Designing a minibinder against a Sphingomonas phage head-tail joining protein

Target sequence: MTVSAGELRHRIDIVRSAKTPTGRGGFTETVATIAGNVAAKVEGLTGTEAVKEKVLRGVRVYRLTIRWRPGILTSDRISYSGDPEPLNIRSAVDLDGRRRWLVIHADTEA

Starting binder sequence: SKEFIEYFKKMIREEIEEFLKQLKKNPYEDIDDALDAVRAFIEILRGLYKVYKKEQPEIIEKVFKELLEEFLKKVKEILKEKFS

All structures and binding effects described here are computed predictions, and none has been measured.

1. In terms of predicted binding, swapping binder Phe41 to Leu is a large step backward from the starting design, which is the template until a mutant beats it. Phe41, in helix 2, only grazes target Pro70, yet with Leu the binder has no reliable placement on the target. So light a contact hardly explains the loss; the ring may instead support the binder's own fold.

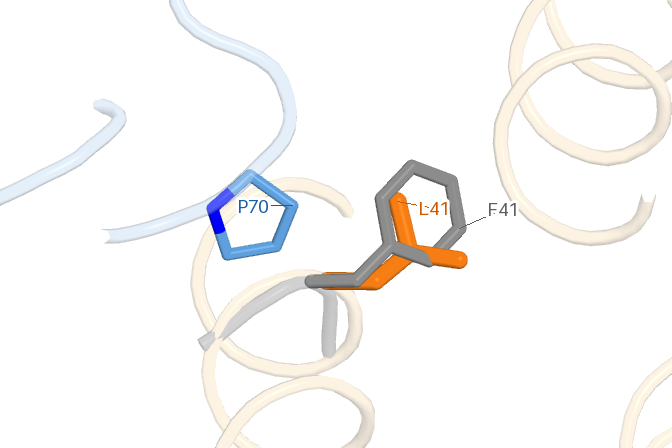
Phe41 to Leu, overlaid on the template's pose near target Pro70, with the old side chain gray, the new one orange and target residues blue. In every panel, a dashed line is a polar contact in that particular model; the description keeps to bonds found in a majority of the models.

2. As a result of swapping binder Phe4 to Leu, much of the predicted affinity is lost. Phe4, in helix 1, rests against target Thr20, while the mutant cannot be placed with confidence. Leu is still hydrophobic, so that property alone does not seem to be enough here.

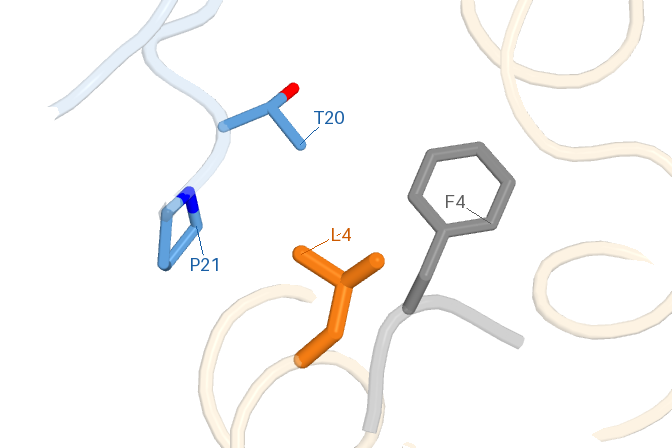
Phe4 to Leu, with target Thr20 and Pro21.

3. For the Ile44 to Phe mutant, computed affinity declines sharply. Binder Ile44, in helix 2, fits against target Ile34 and Gly71, and with Phe no convincing complex emerges. The larger, rigid ring probably needs more room than this patch offers.

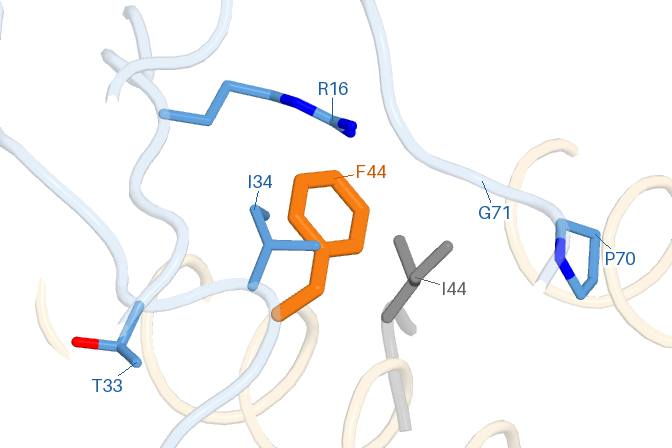
Ile44 to Phe, with target Arg16, Thr33, Ile34, Pro70 and Gly71.

4. Binder Tyr7 to Val greatly weakens modelled affinity for the target. From helix 1, Tyr7 lies against target Lys19, Pro21 and Phe27 and hydrogen-bonds to the backbone of that lysine. The mutant's position is uncertain, plausibly because Val has neither the reach of the ring nor a hydroxyl to make the bond.

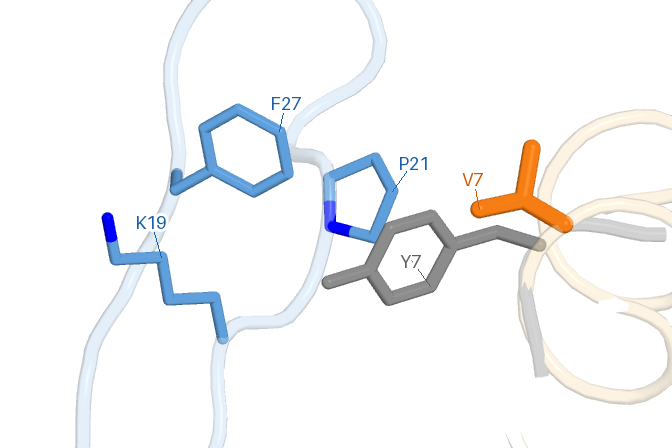
Tyr7 to Val, overlaid on the template's pose, with target Lys19, Pro21 and Phe27.

5. Swapping Leu48 to Gln and Tyr52 to Phe is expected to leave a much weaker binder. Both sit in helix 2, where Leu48 brushes target Arg16, Ala32 and Ile34, and Tyr52 contacts target Ala18 and Lys19, hydrogen-bonding to the latter's backbone. The mutant has no dependable binding mode. Phe lacks the hydroxyl and Gln makes a greasy position polar, so either swap could be responsible.

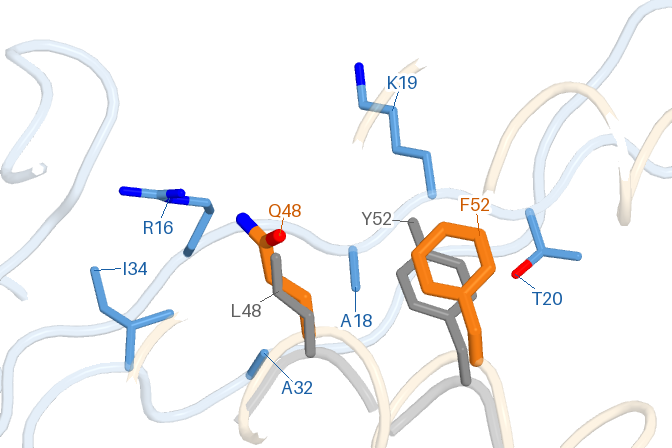
Leu48 to Gln and Tyr52 to Phe, overlaid on the template's pose, with target Arg16, Ala18, Lys19, Thr20, Ala32 and Ile34.

6. Binder Glu15 to Gln with Ala37 to Gly, compared with the template, is predicted to reduce affinity greatly. Glu15, in helix 1, forms a salt bridge with target Arg16, and Ala37, in helix 2, sits against target Pro70. The mutant finds no clear seat on the target. Gln gives up the charge, while Gly loses a methyl group and tends to loosen helices; the two effects cannot be separated here.

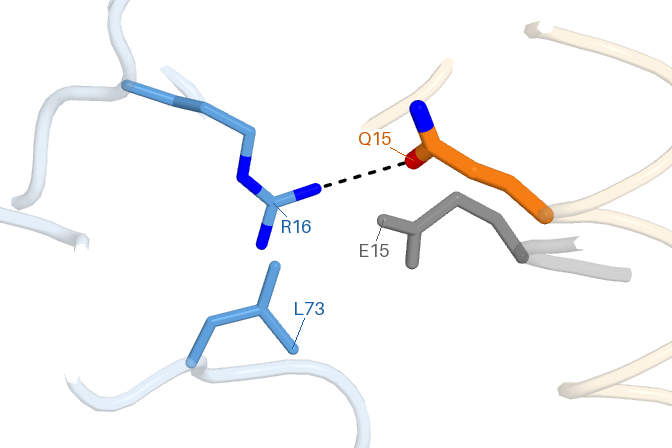
Glu15 to Gln, with target Arg16 and Leu73.

7. In terms of computed binding, Glu15 to Lys alone is a long step back from the template. It puts a positive binder side chain where a negative one pairs with target Arg16, and the resulting complex is poorly defined. Trading attraction for repulsion is a likely cause.

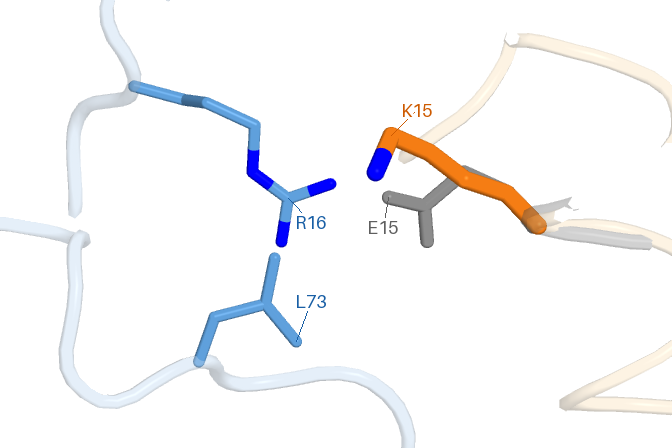
Glu15 to Lys, overlaid on the template's pose, with target Arg16 and Leu73.

8. As a result of swapping binder Glu15 to Asp and Leu48 to Ile, a great deal of predicted affinity is lost, and again no reliable complex emerges. Asp keeps the charge but may be too short to reach target Arg16. Ile branches close to the backbone and may suit helix 2 less well than Leu. Every mutant so far that replaces Glu15 does badly, which suggests that both charge and length count, although Ile48 could account for this result.

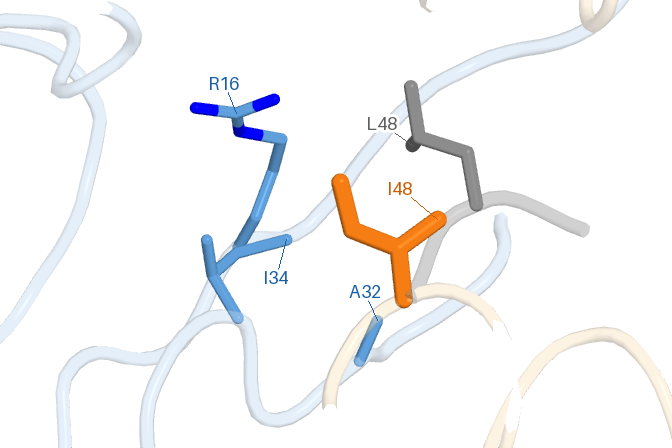
Leu48 to Ile, with target Arg16, Ala32 and Ile34.

9. For the Glu43 to Asp mutant, modelled affinity falls steeply. Binder Glu43, in helix 2, leans on target Ala35, hydrogen-bonds to the backbone of target Gly36 and forms a salt bridge with target Arg69. With Asp, the binder's placement becomes uncertain. The charge is unchanged, so the missing methylene probably leaves the carboxylate short of its partners.

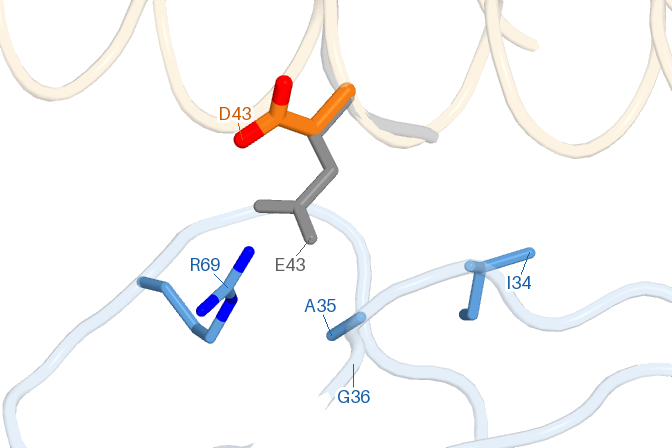
Glu43 to Asp, overlaid on the template's pose, with target Ile34, Ala35, Gly36 and Arg69.

10. Binder Ile16 to Met improves predicted affinity, and this mutant becomes the template. Neither side chain at this helix 1 position makes a lasting contact with the target. Elsewhere, binder Val51 gains a contact with target Thr30, while binder Tyr52 loses one with target Ala18. The flexible Met may adjust how the helices fit together, but the contacts give no direct explanation.

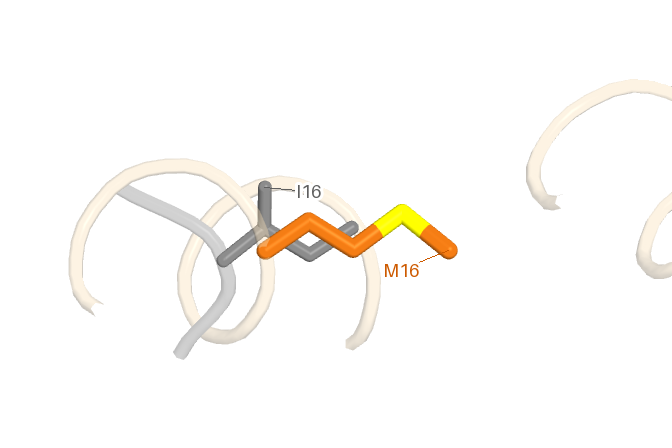
Ile16 to Met, with no target residue near enough to draw.

11. Swapping Glu43 to His is expected to leave the binder far weaker than the new template. His43 merely skims target Ile34, and the contacts with target Ala35, Gly36 and Arg69 are gone. A mostly neutral ring appears to be a poor substitute for a carboxylate on a flexible arm.

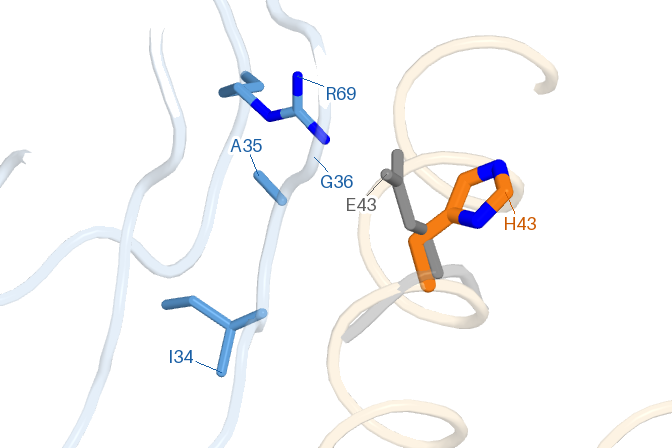
Glu43 to His, with target Ile34, Ala35, Gly36 and Arg69.

12. Binder Asp33 to Glu with Gln56 to His, compared with the template, is predicted to reduce affinity severely. Asp33, in helix 2, forms a salt bridge with target Arg100, whereas Gln56 lies in a loop with no consistent target contact. The mutant cannot be positioned reliably. The longer acid may upset the geometry of the bridge, though neither swap is tested alone.

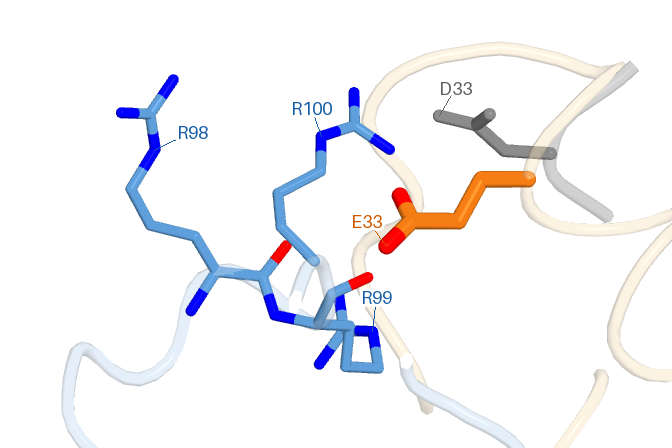
Asp33 to Glu, overlaid on the template's pose, with target Arg98, Arg99 and Arg100.

13. In terms of predicted binding, Asn26 to Ile is an improvement, and it joins Met16 in the template. This binder loop position lies against target Arg99 both before and after the swap, while binder Phe19 loses its contact with target Pro70. Arginine has a hydrocarbon stem beneath its charged tip, and Ile may suit that surface better than the polar Asn does.

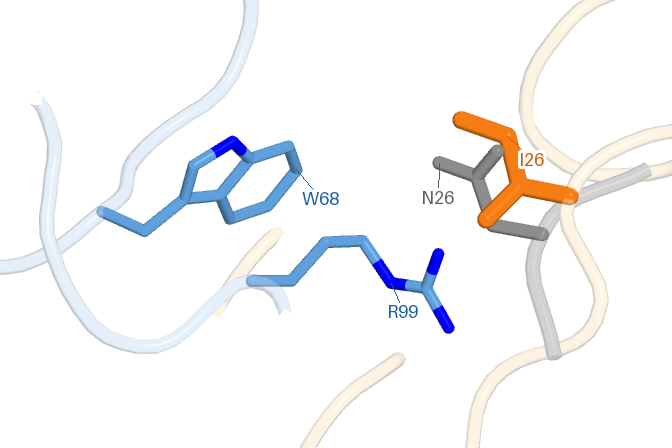
Asn26 to Ile, with target Trp68 and Arg99.

14. As a result of swapping binder Phe4 to Val and Gln56 to His, computed affinity is gained, and both swaps enter the template. Phe4 by now touches target Thr20 and Pro21; Val4 keeps only the Thr20 contact, and His56, like Gln, has no steady partner on the target. These contacts do not explain the gain, and neither swap can take sole credit. His56 also appears in mutant 12, so its being tolerated here hints that Asp33 to Glu is the trouble there.

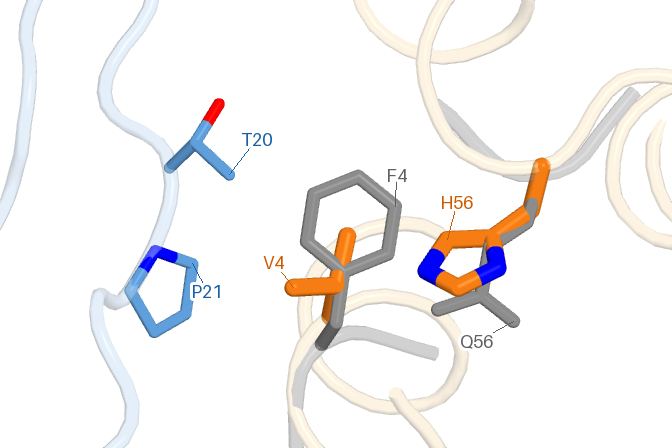
Phe4 to Val and Gln56 to His, with target Thr20 and Pro21.

15. For the mutant with Gly47 to Glu and Ile78 to Leu, predicted affinity declines sharply. Binder Gly47, in helix 2, lightly touches target Thr33 and Ala32, while binder Ile78, in helix 3, has no regular contact with the target. No well-defined complex results. Glu may crowd a place where the chains pass close together, though Leu78 could also disturb the binder's fold.

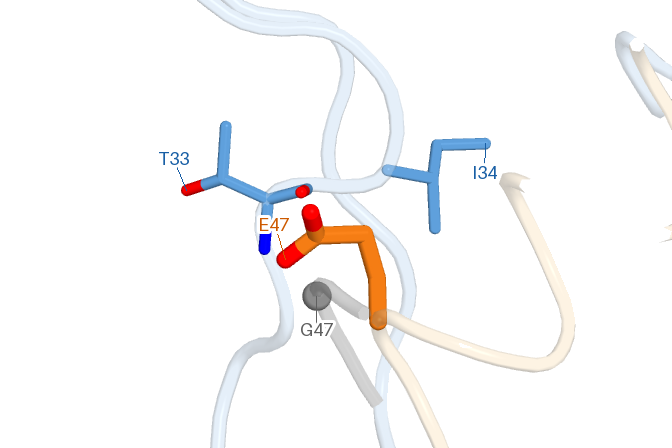
Gly47 to Glu, with target Thr33 and Ile34.

16. Binder Val4 to Leu together with Glu29 to Gln greatly weakens modelled affinity. Position 4 moves from target Thr20 to Pro21, and loop position 29, now neutral, loses its salt bridge with target Arg100. The whole binder shifts: its Glu3 leaves target Pro21, its Tyr7 leaves target Phe27, and its Pro27 loses a backbone hydrogen bond to target Arg99. The lost charge is a plausible cause, but Leu4 also fares badly in mutant 2, so both swaps may contribute.

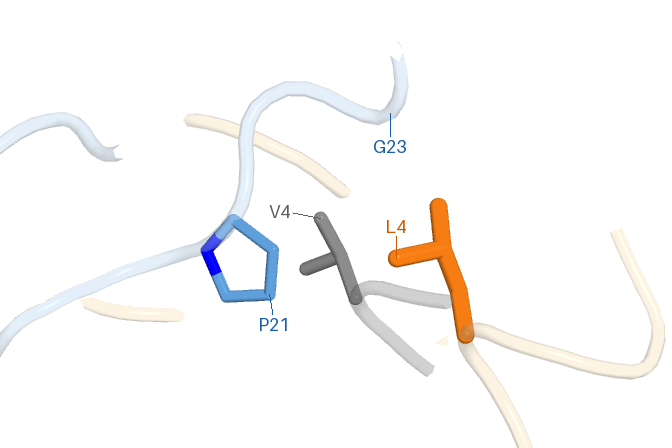
Val4 to Leu, with the template overlaid on the mutant's pose, beside target Pro21 and Gly23.

17. Swapping Glu43 to Gln is expected to leave a weaker binder, so the template stands. Gln43 hydrogen-bonds to target Arg69 in place of the salt bridge and loses the contacts with target Ala35 and Gly36. The setback is milder than those from Asp or His on earlier templates, which suggests that a polar side chain of Glu's length does part of the job and that the charge is needed for the rest.

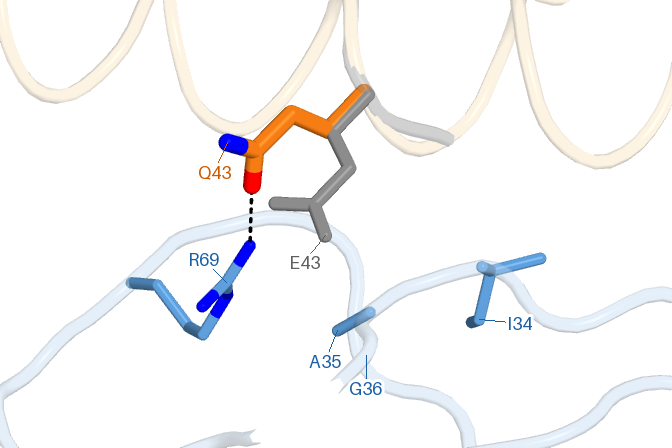
Glu43 to Gln, with target Ile34, Ala35, Gly36 and Arg69.

The best design overall is mutant 14, which carries Phe4 to Val, Ile16 to Met, Asn26 to Ile and Gln56 to His. It is predicted to bind far better than the starting design, and its interface is modelled with confidence.

Final binder sequence: SKEVIEYFKKMIREEMEEFLKQLKKIPYEDIDDALDAVRAFIEILRGLYKVYKKEHPEIIEKVFKELLEEFLKKVKEILKEKFS

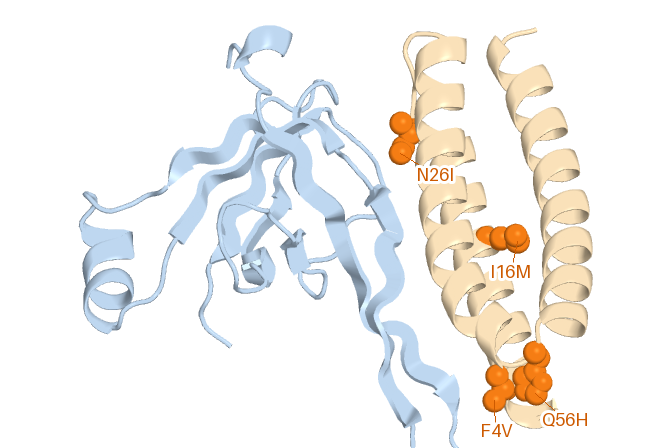
The whole final complex, with the target pale blue, the binder pale orange and the side chains that differ from the start as orange spheres.

Against this target, the predictions favor an interface built around binder helix 2. The clearest preference is for Glu at position 43, whose length and charge suit target Arg69 and the Gly36 backbone. Nearby, they favor small or aliphatic side chains: binder Ala37 and Ala40 against target Pro70, binder Ile44 against target Ile34 and Gly71, and binder Val51 against target Ala18, Thr30 and Ala32.

On one flank, the favored design keeps Tyr7 against target Pro21 and Phe27, Tyr52 bonded to the backbone of target Lys19, and a compact Val4 on target Thr20. On the other, it meets target Arg99 with a hydrophobic Ile26 and the Pro27 backbone, and target Arg100 with the acids Glu29 and Asp33. Met is favored over Ile at binder position 16 despite having no steady target contact.

The predictions argue against shortening or neutralizing binder Glu43, and against Phe at binder position 44, Val at 7, Leu at 4 or 41, and Lys at 15, although the original Glu15 salt bridge is not among the final contacts. Less certainly, because the evidence comes from paired swaps, they also favor leaving binder Gly47 small, keeping the hydroxyl of Tyr52 and preserving both acids that face target Arg100.